# Side-chain replacements in a minibinder against a DsrH/TusB family protein

The target, a DsrH/TusB family sulfur metabolism protein from Succinimonas: MDNTEKSQVAPGKTSEALPETAAEDNNLAGTAVSPASSAPRVFIINTDPRNSDILSRCLKTMHPDDILYLMGDGVNALLDDELFDVLTDVPSLYVSSYDMTARGINVFCGEEANAAQLVELVSKYGSPVTFK

The starting design, an 80-residue minibinder: SKELKRVAKRLLEIAKETGDFQEVYRFYKEQRKKLPRSYSQKLSRFFKKFVRAVKKAQSKGFSLKESLRRAARAFLEELN

Backbone model:
């Protein structure tokens, strides 16, 4: 039961491809098992996506377990009805609390996030893709 | 679709009772996971209309809490 309504960062697992350094695989109970999935990526939209196809192009590029992070003018997507509708069903969505507050936005989907949470996401999943 | 109507009514009651959009959104997402796909899509369309009504009330100058209450009351009247 999702009573707390805490969105979890999609559990990202780094793909464990066997490196060319097979000699380092001393602990290889599962070396014959290639990881099939790629790790989640962090996608950032930080420019106003209204009157553009930025959000739709970004979502087409994302896999279901990828993470969307709206910051700066990117939070203005929440002000457009059609973009808001699309965002309601994004599985892993974060929205900058600072940028929402600065723009008076208090109806939003996803989870509020601050800069520290963005740093945590980048530390866990690697360099973000800033989508333009 | 008695079940879908019950879920929609509960969503509206949460909006009216709590005045907290995030509580409404969390309930909506929880129900989307539980419902059969066709009902889930209908709930999605219902939720989107409700959000538009909330935002429209905000644009008239009402607080978020009052906007939720106004939108919820109007939608409850339509369901009954």
């Amino acid at each position: 039961m999702d009573n707390t309504e805490k969105s979890q960062v999609a559990p990202g697992k780094t793909s464990e491809a066997l490196p060319e350094t097979a000699a380092e695989d001393n602990n290889l109970a599962g070396t014959a098992v290639s990881p099939a999935s790629s790790a989640p990526r962090v996608f950032i939209i930080n420019t106003d996506p209204r009157n553009s196809d930025i959000l739709s192009r970004c979502l087409k590029t994302m896999h279901p377990d990828d993470i969307l992070y709206l910051m700066g003018d990117g939070v203005n997507a929440l002000l457009d009805d059609e973009l808001f509708d699309v965002l309601t069903d994004v599985p892993s969505l974060y929205v900058s609390s600072y940028d929402m507050t600065a723009r008076g936005i208090n109806v939003f989907c996803g989870e509020e996030a601050n800069a520290a949470q963005l740093v945590e996401l980048v530390s866990k999943y690697g360099s973000p893709v800033t989508f333009k | 679709s008695k079940e879908l109507k019950r879920v929609a009514k509960r969503l509206l009651e949460i909006a009216k009772e709590t005045g907290d959009f995030q509580e409404v959104y969390r309930f909506y997402k929880e129900q989307r996971k539980k419902l059969p796909r066709s009902y889930s899509q209908k709930l999605s369309r219902f939720f989107k209309k409700f959000v538009r009504a909330v935002k429209k009330a905000q644009s008239k100058g009402f607080s978020l809490k009052e906007s939720l209450r106004r939108a919820a009351r109007a939608f409850l009247e339509e369901l009954n």

The site on the target had a helical part, where acidic D81, D85 and D89 lay among L78, F84 and T88. It also took in loop residues V90, P91 and N106 to G110, and strand residues L93, E111 and E112. The binder's helix 2 met the V107 to G110 loop and reached T88 and D89, helix 3 lay along the helical part, and L64 of helix 4 rested on target N106.

All structures and outcomes here came from computer prediction rather than measurement, so real binding may differ. Each candidate was built on the reference, meaning the best design up to that point, and compared with it.

## K29R

The K29R mutant looked like an improvement in predicted binding. On binder helix 2, K29 had hydrogen-bonded to the backbone of target T88. In a shifted pose, R29 bonded to the backbone of V90 and P91 instead. Arginine's longer reach and broad hydrogen-bonding tip may have suited the carbonyls of this loop. This candidate became the reference.

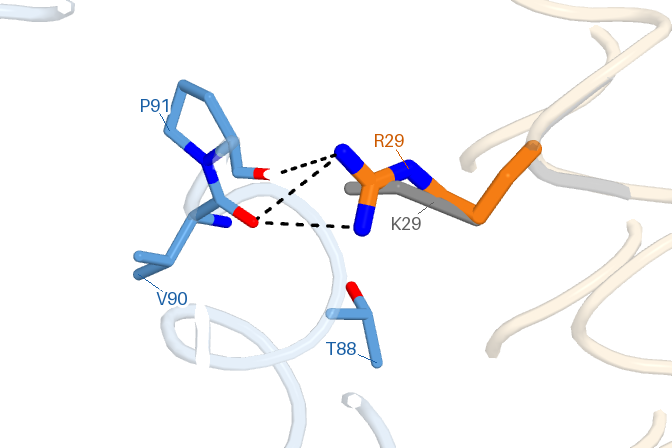
K29R near target T88, V90 and P91, with the old binder laid onto the new pose and the old side chain gray, the new one orange and target residues blue. Throughout, dashed lines are the polar contacts of just the one model drawn; a bond that most other predictions lack is treated as absent in the text.

## S38E

Against the reference, S38E was predicted to leave binding about unchanged. Neither serine nor glutamate at this helix 3 position made steady contact with the target, so the new charge had no evident partner. The pose shifted and binder R52 lost its salt bridge to target D81, at no clear cost. The replacement was not kept.

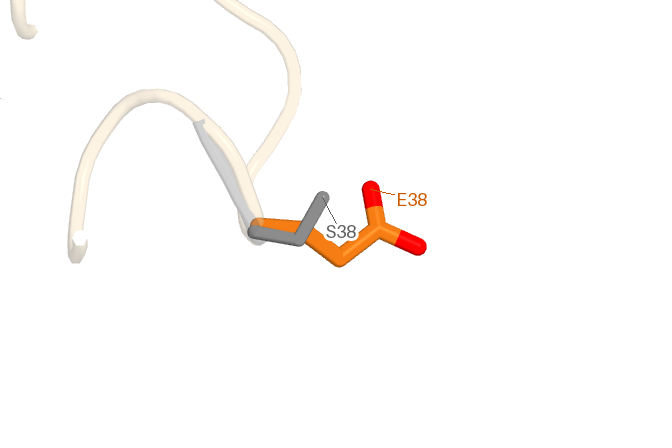
S38E, with the old binder laid onto the new pose and no target residue close enough to draw.

## K49R/R52K

Grafting K49R/R52K onto the reference greatly loosened its predicted grip. Position 49 on helix 3 had no steady target contact with either side chain. Nearby R52 had packed against target D81 and formed salt bridges with D81 and D85, whereas K52, in a shifted pose, kept only the D85 bridge.

Both replacements preserved charge, but lysine spans neighboring carboxylates less readily than arginine. That was an uncertain explanation, since the S38E candidate had lost the D81 bridge harmlessly and neither replacement here was tested alone. The pair was discarded.

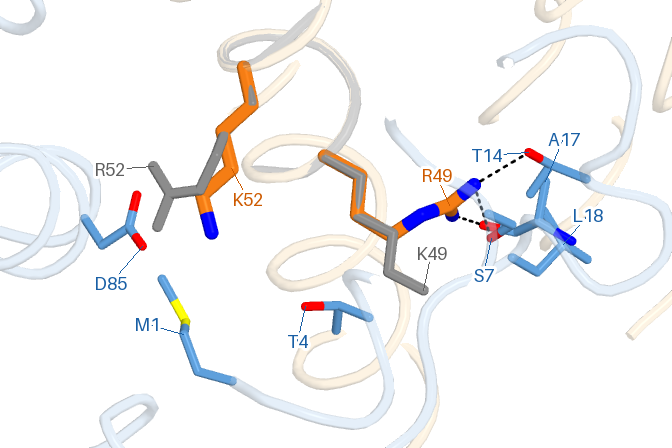
K49R/R52K with target D85 and residues including M1, T4 and S7, the old binder laid onto the new pose.

## V54I

Predicted binding after V54I was on par with that of the reference. V54, on helix 3, had only grazed target V107, and I54 made no steady contact once the pose shifted. The position seemed too peripheral for an extra methylene to matter, and valine stayed.

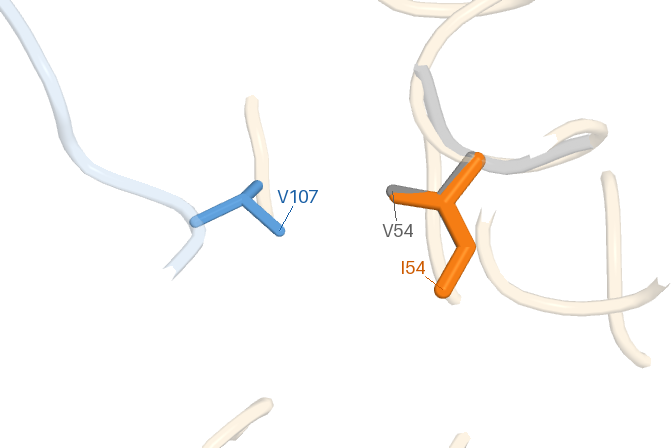
V54I beside target V107.

## K55L

The K55L variant was expected to bind the target far worse. K55 on helix 3 had done two jobs: its aliphatic stem lay against target F84 and V107, while its amine hydrogen-bonded to the backbone of L78. Leucine, in a shifted pose, retained only the V107 packing. Although hydrophobic, it was shorter, branched and unable to donate a side-chain hydrogen bond, which probably explained the loss. Lysine was retained.

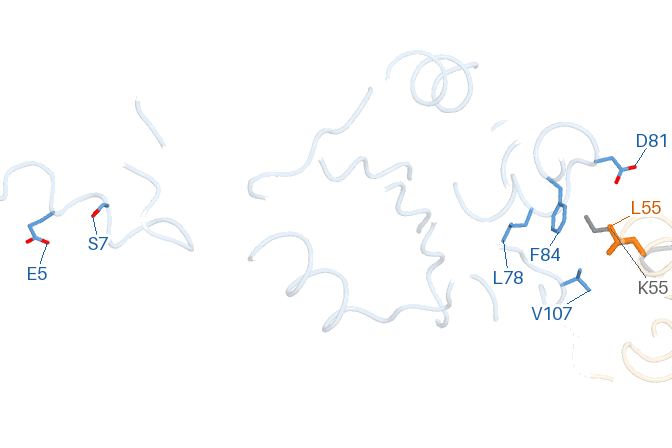
K55L among target residues including L78, D81, F84 and V107.

## F21Y

Following F21Y, the binder was predicted to hold the target much less tightly. In the reference, F21 on helix 2 packed against target F84, V107 and F108. Tyrosine kept V107 and F108 and added a hydrogen bond to the F108 backbone, but left F84.

As the pose shifted, binder K48 gained a bond to the D85 backbone and packing on T88. Meanwhile, binder Q22 lost its bond to the F108 backbone, Y28 its bond to D89, and R29 its bond to the V90 backbone. Accommodating a hydroxyl in this hydrophobic patch may have displaced helix 2, so a new hydrogen bond was no guarantee of progress. F21Y was dropped.

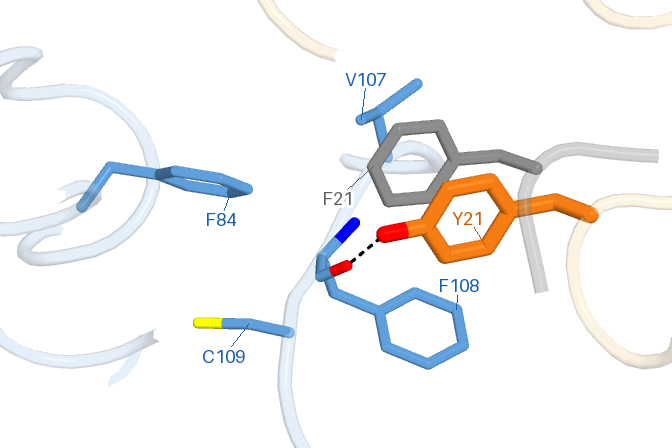
F21Y with target F84, V107, F108 and C109.

## R32V/K55Q

The R32V/K55Q mutant looked like a large step backward in the predictions. R32 on helix 2 had formed a salt bridge with target D89, while valine made no steady contact. On helix 3, Q55 merely brushed L78, D81, F84 and V107 in the shifted pose, without lysine's backbone bond or firm packing. Removing positive charge opposite an acidic surface was a plausible cause, but the blame could not be divided between the replacements. Neither was kept.

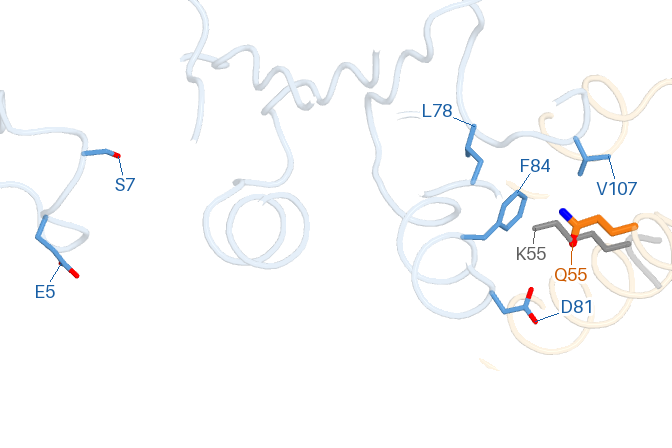
K55Q among target residues including L78, D81, F84 and V107.

## F47M

Compared with the reference, F47M was predicted to make a much poorer binder. The ring of F47 on helix 3 had rested on target T88. Methionine made no steady contact, and the pose shifted. A broad, rigid ring may have been needed to cover T88 or to brace the binder's own helices, so phenylalanine stayed.

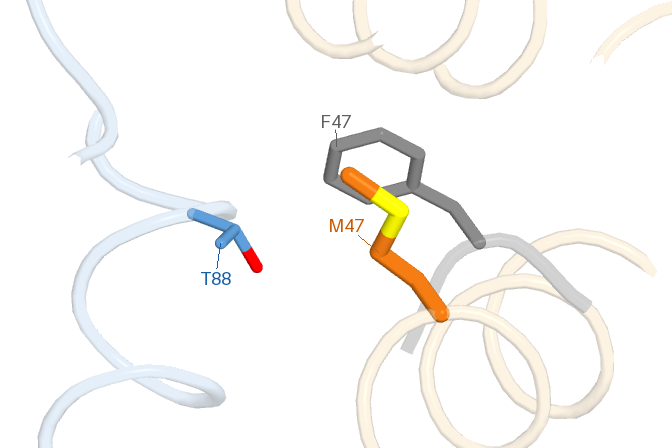
F47M beside target T88.

## Q22H/K48N

Adding Q22H/K48N to the reference loosened its modelled grip. On helix 2, H22 still packed against target F108 but lacked glutamine's hydrogen bond to that residue's backbone. On helix 3, N48 still packed against D85 but could not reproduce lysine's salt bridge with D89. The pose shifted as well. Each position thus kept its packing and gave up a polar interaction, and either loss could have mattered. The candidate was set aside.

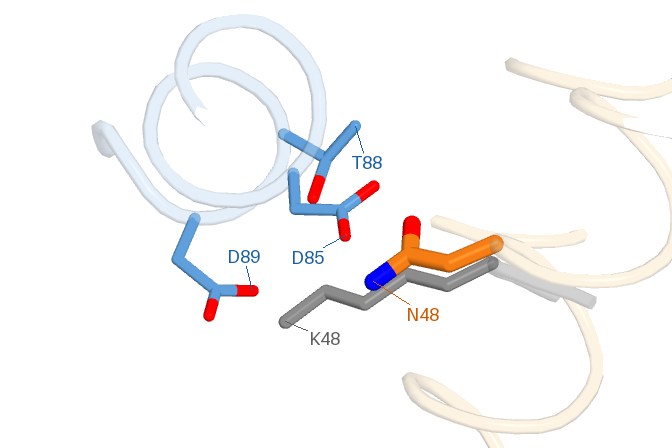
K48N with target D85, T88 and D89.

## R29P

Computed binding after R29P was far worse than that of the reference. Proline lost arginine's bonds to the target's V90 and P91 backbone and made no steady contact. In the shifted pose, binder R32 gained a bond to the T88 backbone, but binder Q22, Y25 and Y28 lost their hydrogen bonds to F108, G110 and D89, respectively. Proline lacks the backbone NH that a helix relies on, and these losses along helix 2 suggested distortion. It was not carried forward.

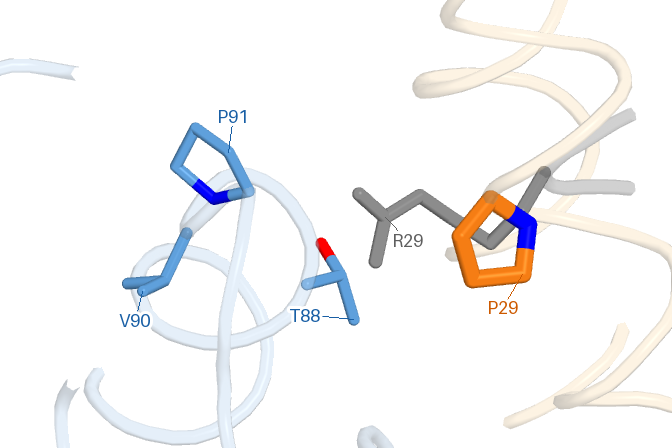
R29P with target T88, V90 and P91.

## K55D/A74F

The K55D/A74F variant probably bound far worse, according to the prediction. No reliable pose emerged, so its contacts could not be read. Aspartate put a short, negative side chain where K55 had reached the target's L78 backbone, close to acidic D81. A74 on helix 4 had made no steady target contact, though a bulky ring there could have disturbed the binder's fold. The result fitted the other replacements of K55 without isolating that position, and the pair was rejected.

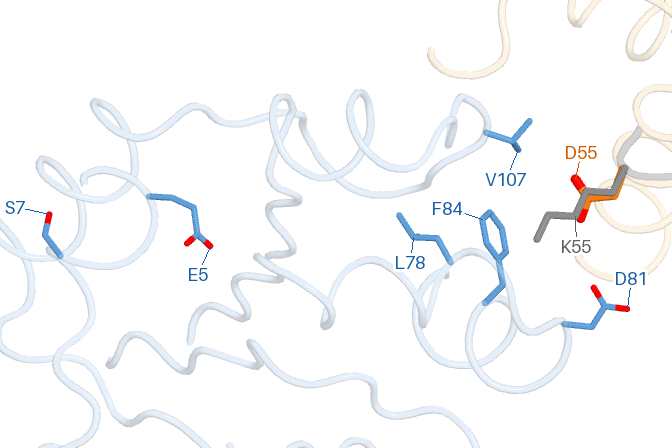
K55D with target residues including L78, D81, F84 and V107.

## Y25T/E78Y

Following Y25T/E78Y, the binder was expected to bind less tightly. Y25 on helix 2 had packed against target C109 and G110. The smaller threonine kept C109 and a hydrogen bond to the G110 backbone, but lost the G110 packing. Binder position 78, on helix 4, had no steady contact before or after.

The pose shifted, with binder R29 trading its V90 bond for bonding and packing at G110, Y28 moving from D89 to the T88 backbone, and Q22 losing its F108 bond. Losing the ring may have unsettled this face, although E78Y could have contributed. Neither replacement was adopted.

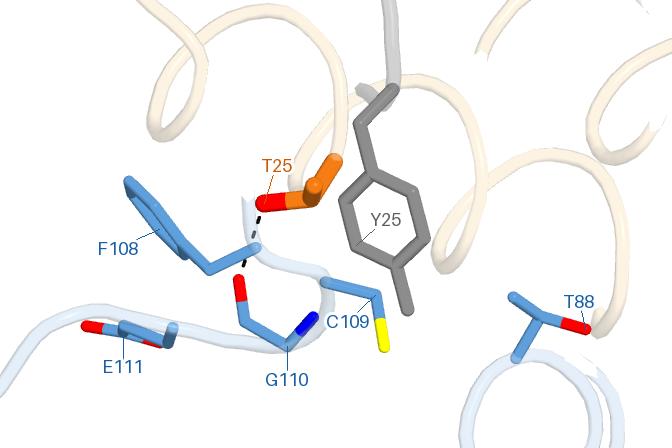
Y25T with target T88, F108, C109, G110 and E111.

## R29S

The R29S mutant looked like a wash in predicted binding. Serine made no steady contact in place of arginine's bonds to target V90 and P91, and the binder took up a different pose. The contacts did not explain the tie, which cautioned against treating arginine as indispensable. The reference kept R29.

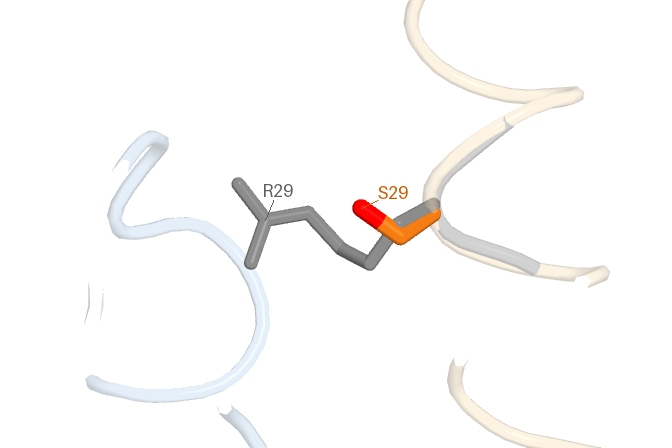
R29S, with the old binder laid onto the new pose and no target residue near enough to show.

## R29H

Against the reference, R29H was predicted to weaken binding. Histidine packed against target P91 in a shifted pose but did not bond to the V90 or P91 backbone. Since serine had also lacked those bonds, their loss could not be the whole story. Perhaps histidine left the binder near the old pose with a poorer fit, while serine allowed another arrangement. Arginine again stayed.

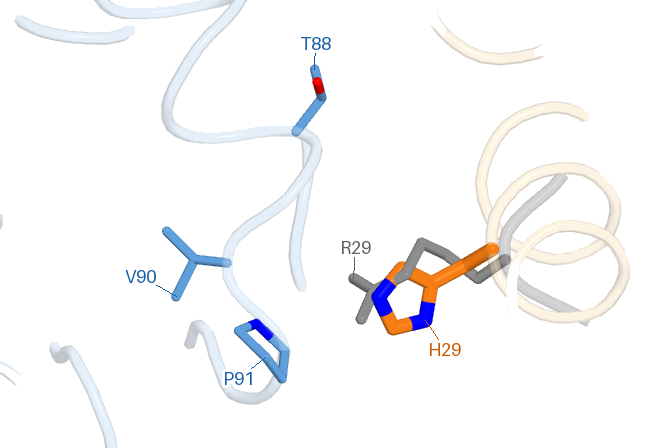
R29H with target T88, V90 and P91.

## Y25F/K56F

Grafting Y25F/K56F onto the reference left its predicted grip about the same. F25 preserved the packing on target C109 and G110 without the hydrogen bond to G110. K56 on helix 3 had only skimmed target S7, and F56 made no steady contact. The pose shifted and binder Y28 lost its D89 bond. Taken with the threonine candidate, this suggested that the ring at position 25 mattered more than the hydrogen bond, though both tests included a second replacement. The reference was unchanged.

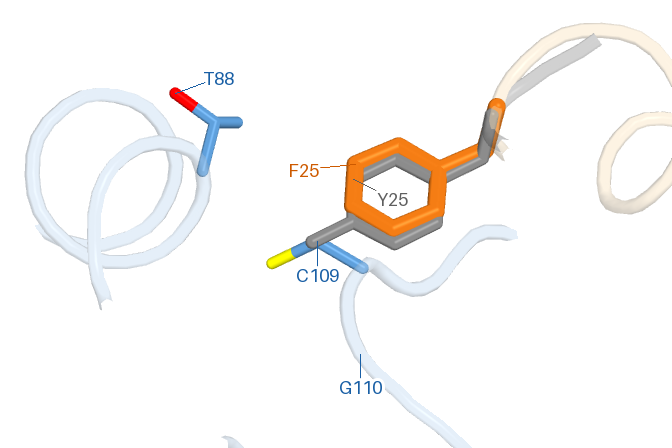
Y25F with target T88, C109 and G110.

## F21M/R52K

Predicted binding after F21M/R52K was far better than that of the reference. M21 kept the packing on target V107 and F108 while giving up F84. K52 kept the salt bridge to D85 but lost arginine's contacts with D81.

The gains appeared elsewhere in the shifted pose. Binder Q22 exchanged its bond to the F108 backbone for bonds to the G110 and E112 backbone, and packed against E111. Binder Y25 and Y28 lost their bonds to G110 and D89.

Tyrosine at position 21 had also left F84, so that change did not distinguish the outcomes. Flexible, nonpolar methionine may have let helix 2 settle in a way the rings did not. R52K had earlier fared badly alongside K49R, but neither it nor F21M was tested alone, so the credit belonged to the pair. This candidate became the reference.

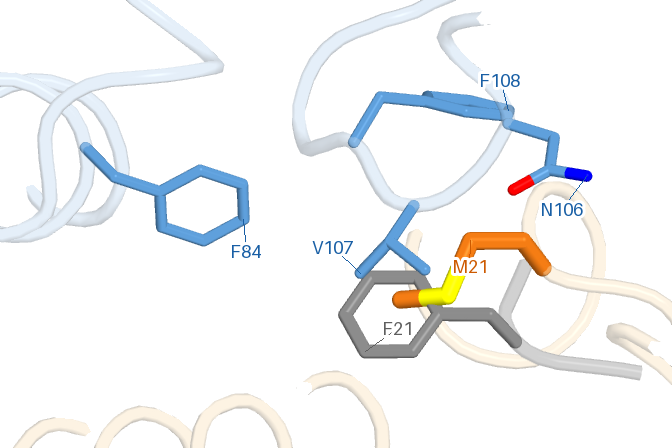
F21M with target F84, N106, V107 and F108.

## V51R/L64I

The V51R/L64I variant was expected to bind far worse, and it yielded no trustworthy pose. In the reference, V51 on helix 3 packed against target F84, and L64 on helix 4 against N106. A long, charged arginine probably fitted poorly against F84, although isoleucine's different branching could also have hurt. Neither replacement was kept.

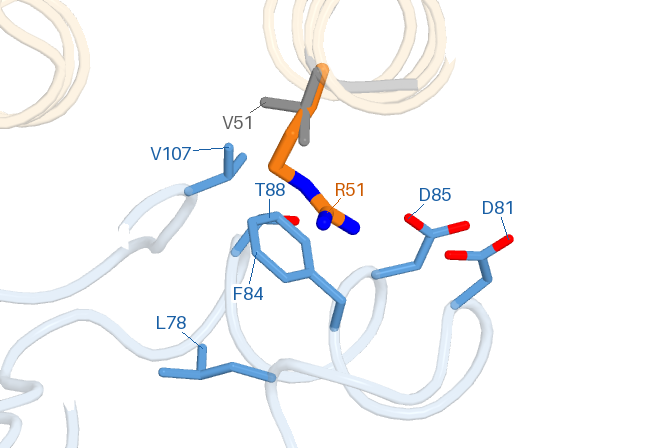
V51R laid onto the earlier design's pose, with target L78, D81, F84, D85, T88 and V107.

## The resulting design

The best design overall carried F21M/K29R/R52K: SKELKRVAKRLLEIAKETGDMQEVYRFYREQRKKLPRSYSQKLSRFFKKFVKAVKKAQSKGFSLKESLRRAARAFLEELN

It was predicted to bind far better than the starting design, with a confidently modelled interface. Its contacts also included binder R26 in a salt bridge with target E111, S44 hydrogen-bonded to D89, Q58 hydrogen-bonded to N106, and K55 in a salt bridge with D81.

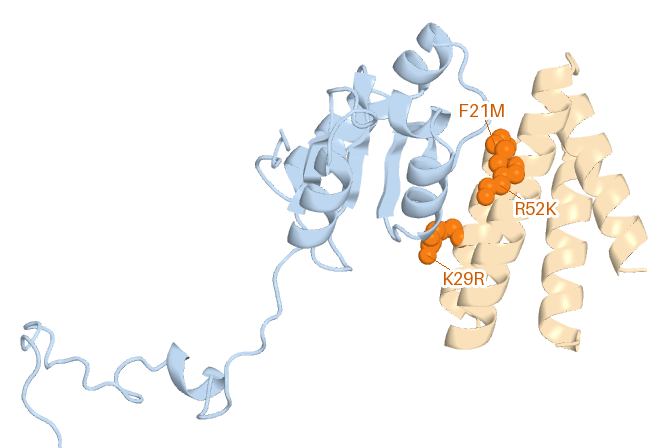
The whole final complex, with the target pale blue, the binder pale orange and side chains that differ from the start as orange spheres.

## What this target wants from a binder

The predictions favored positive side chains facing the target's acidic helical part, with binder R32 and K48 at D89 and K52 at D85. Lysine at binder position 55 combined packing on F84 and V107 with a bond to the L78 backbone, and every candidate that replaced it fared far worse.

For packing, they favored phenylalanine at binder position 47 over target T88, a compact hydrophobic residue at 51 against F84, and an aromatic ring at 25 over C109 and G110. Methionine at 21, against V107 and F108, did best when paired with K52. Exposed target backbone appeared to suit long hydrogen-bond donors, namely binder Q22 at G110 and E112, and R29 at T88 and V90, although serine at 29 did about as well in another pose.

The predictions argued against proline or histidine at binder position 29, tyrosine at 21, methionine at 47, and removing positive charge opposite the acidic residues. Lone replacements at the peripheral positions 38 and 54 offered no computed gain.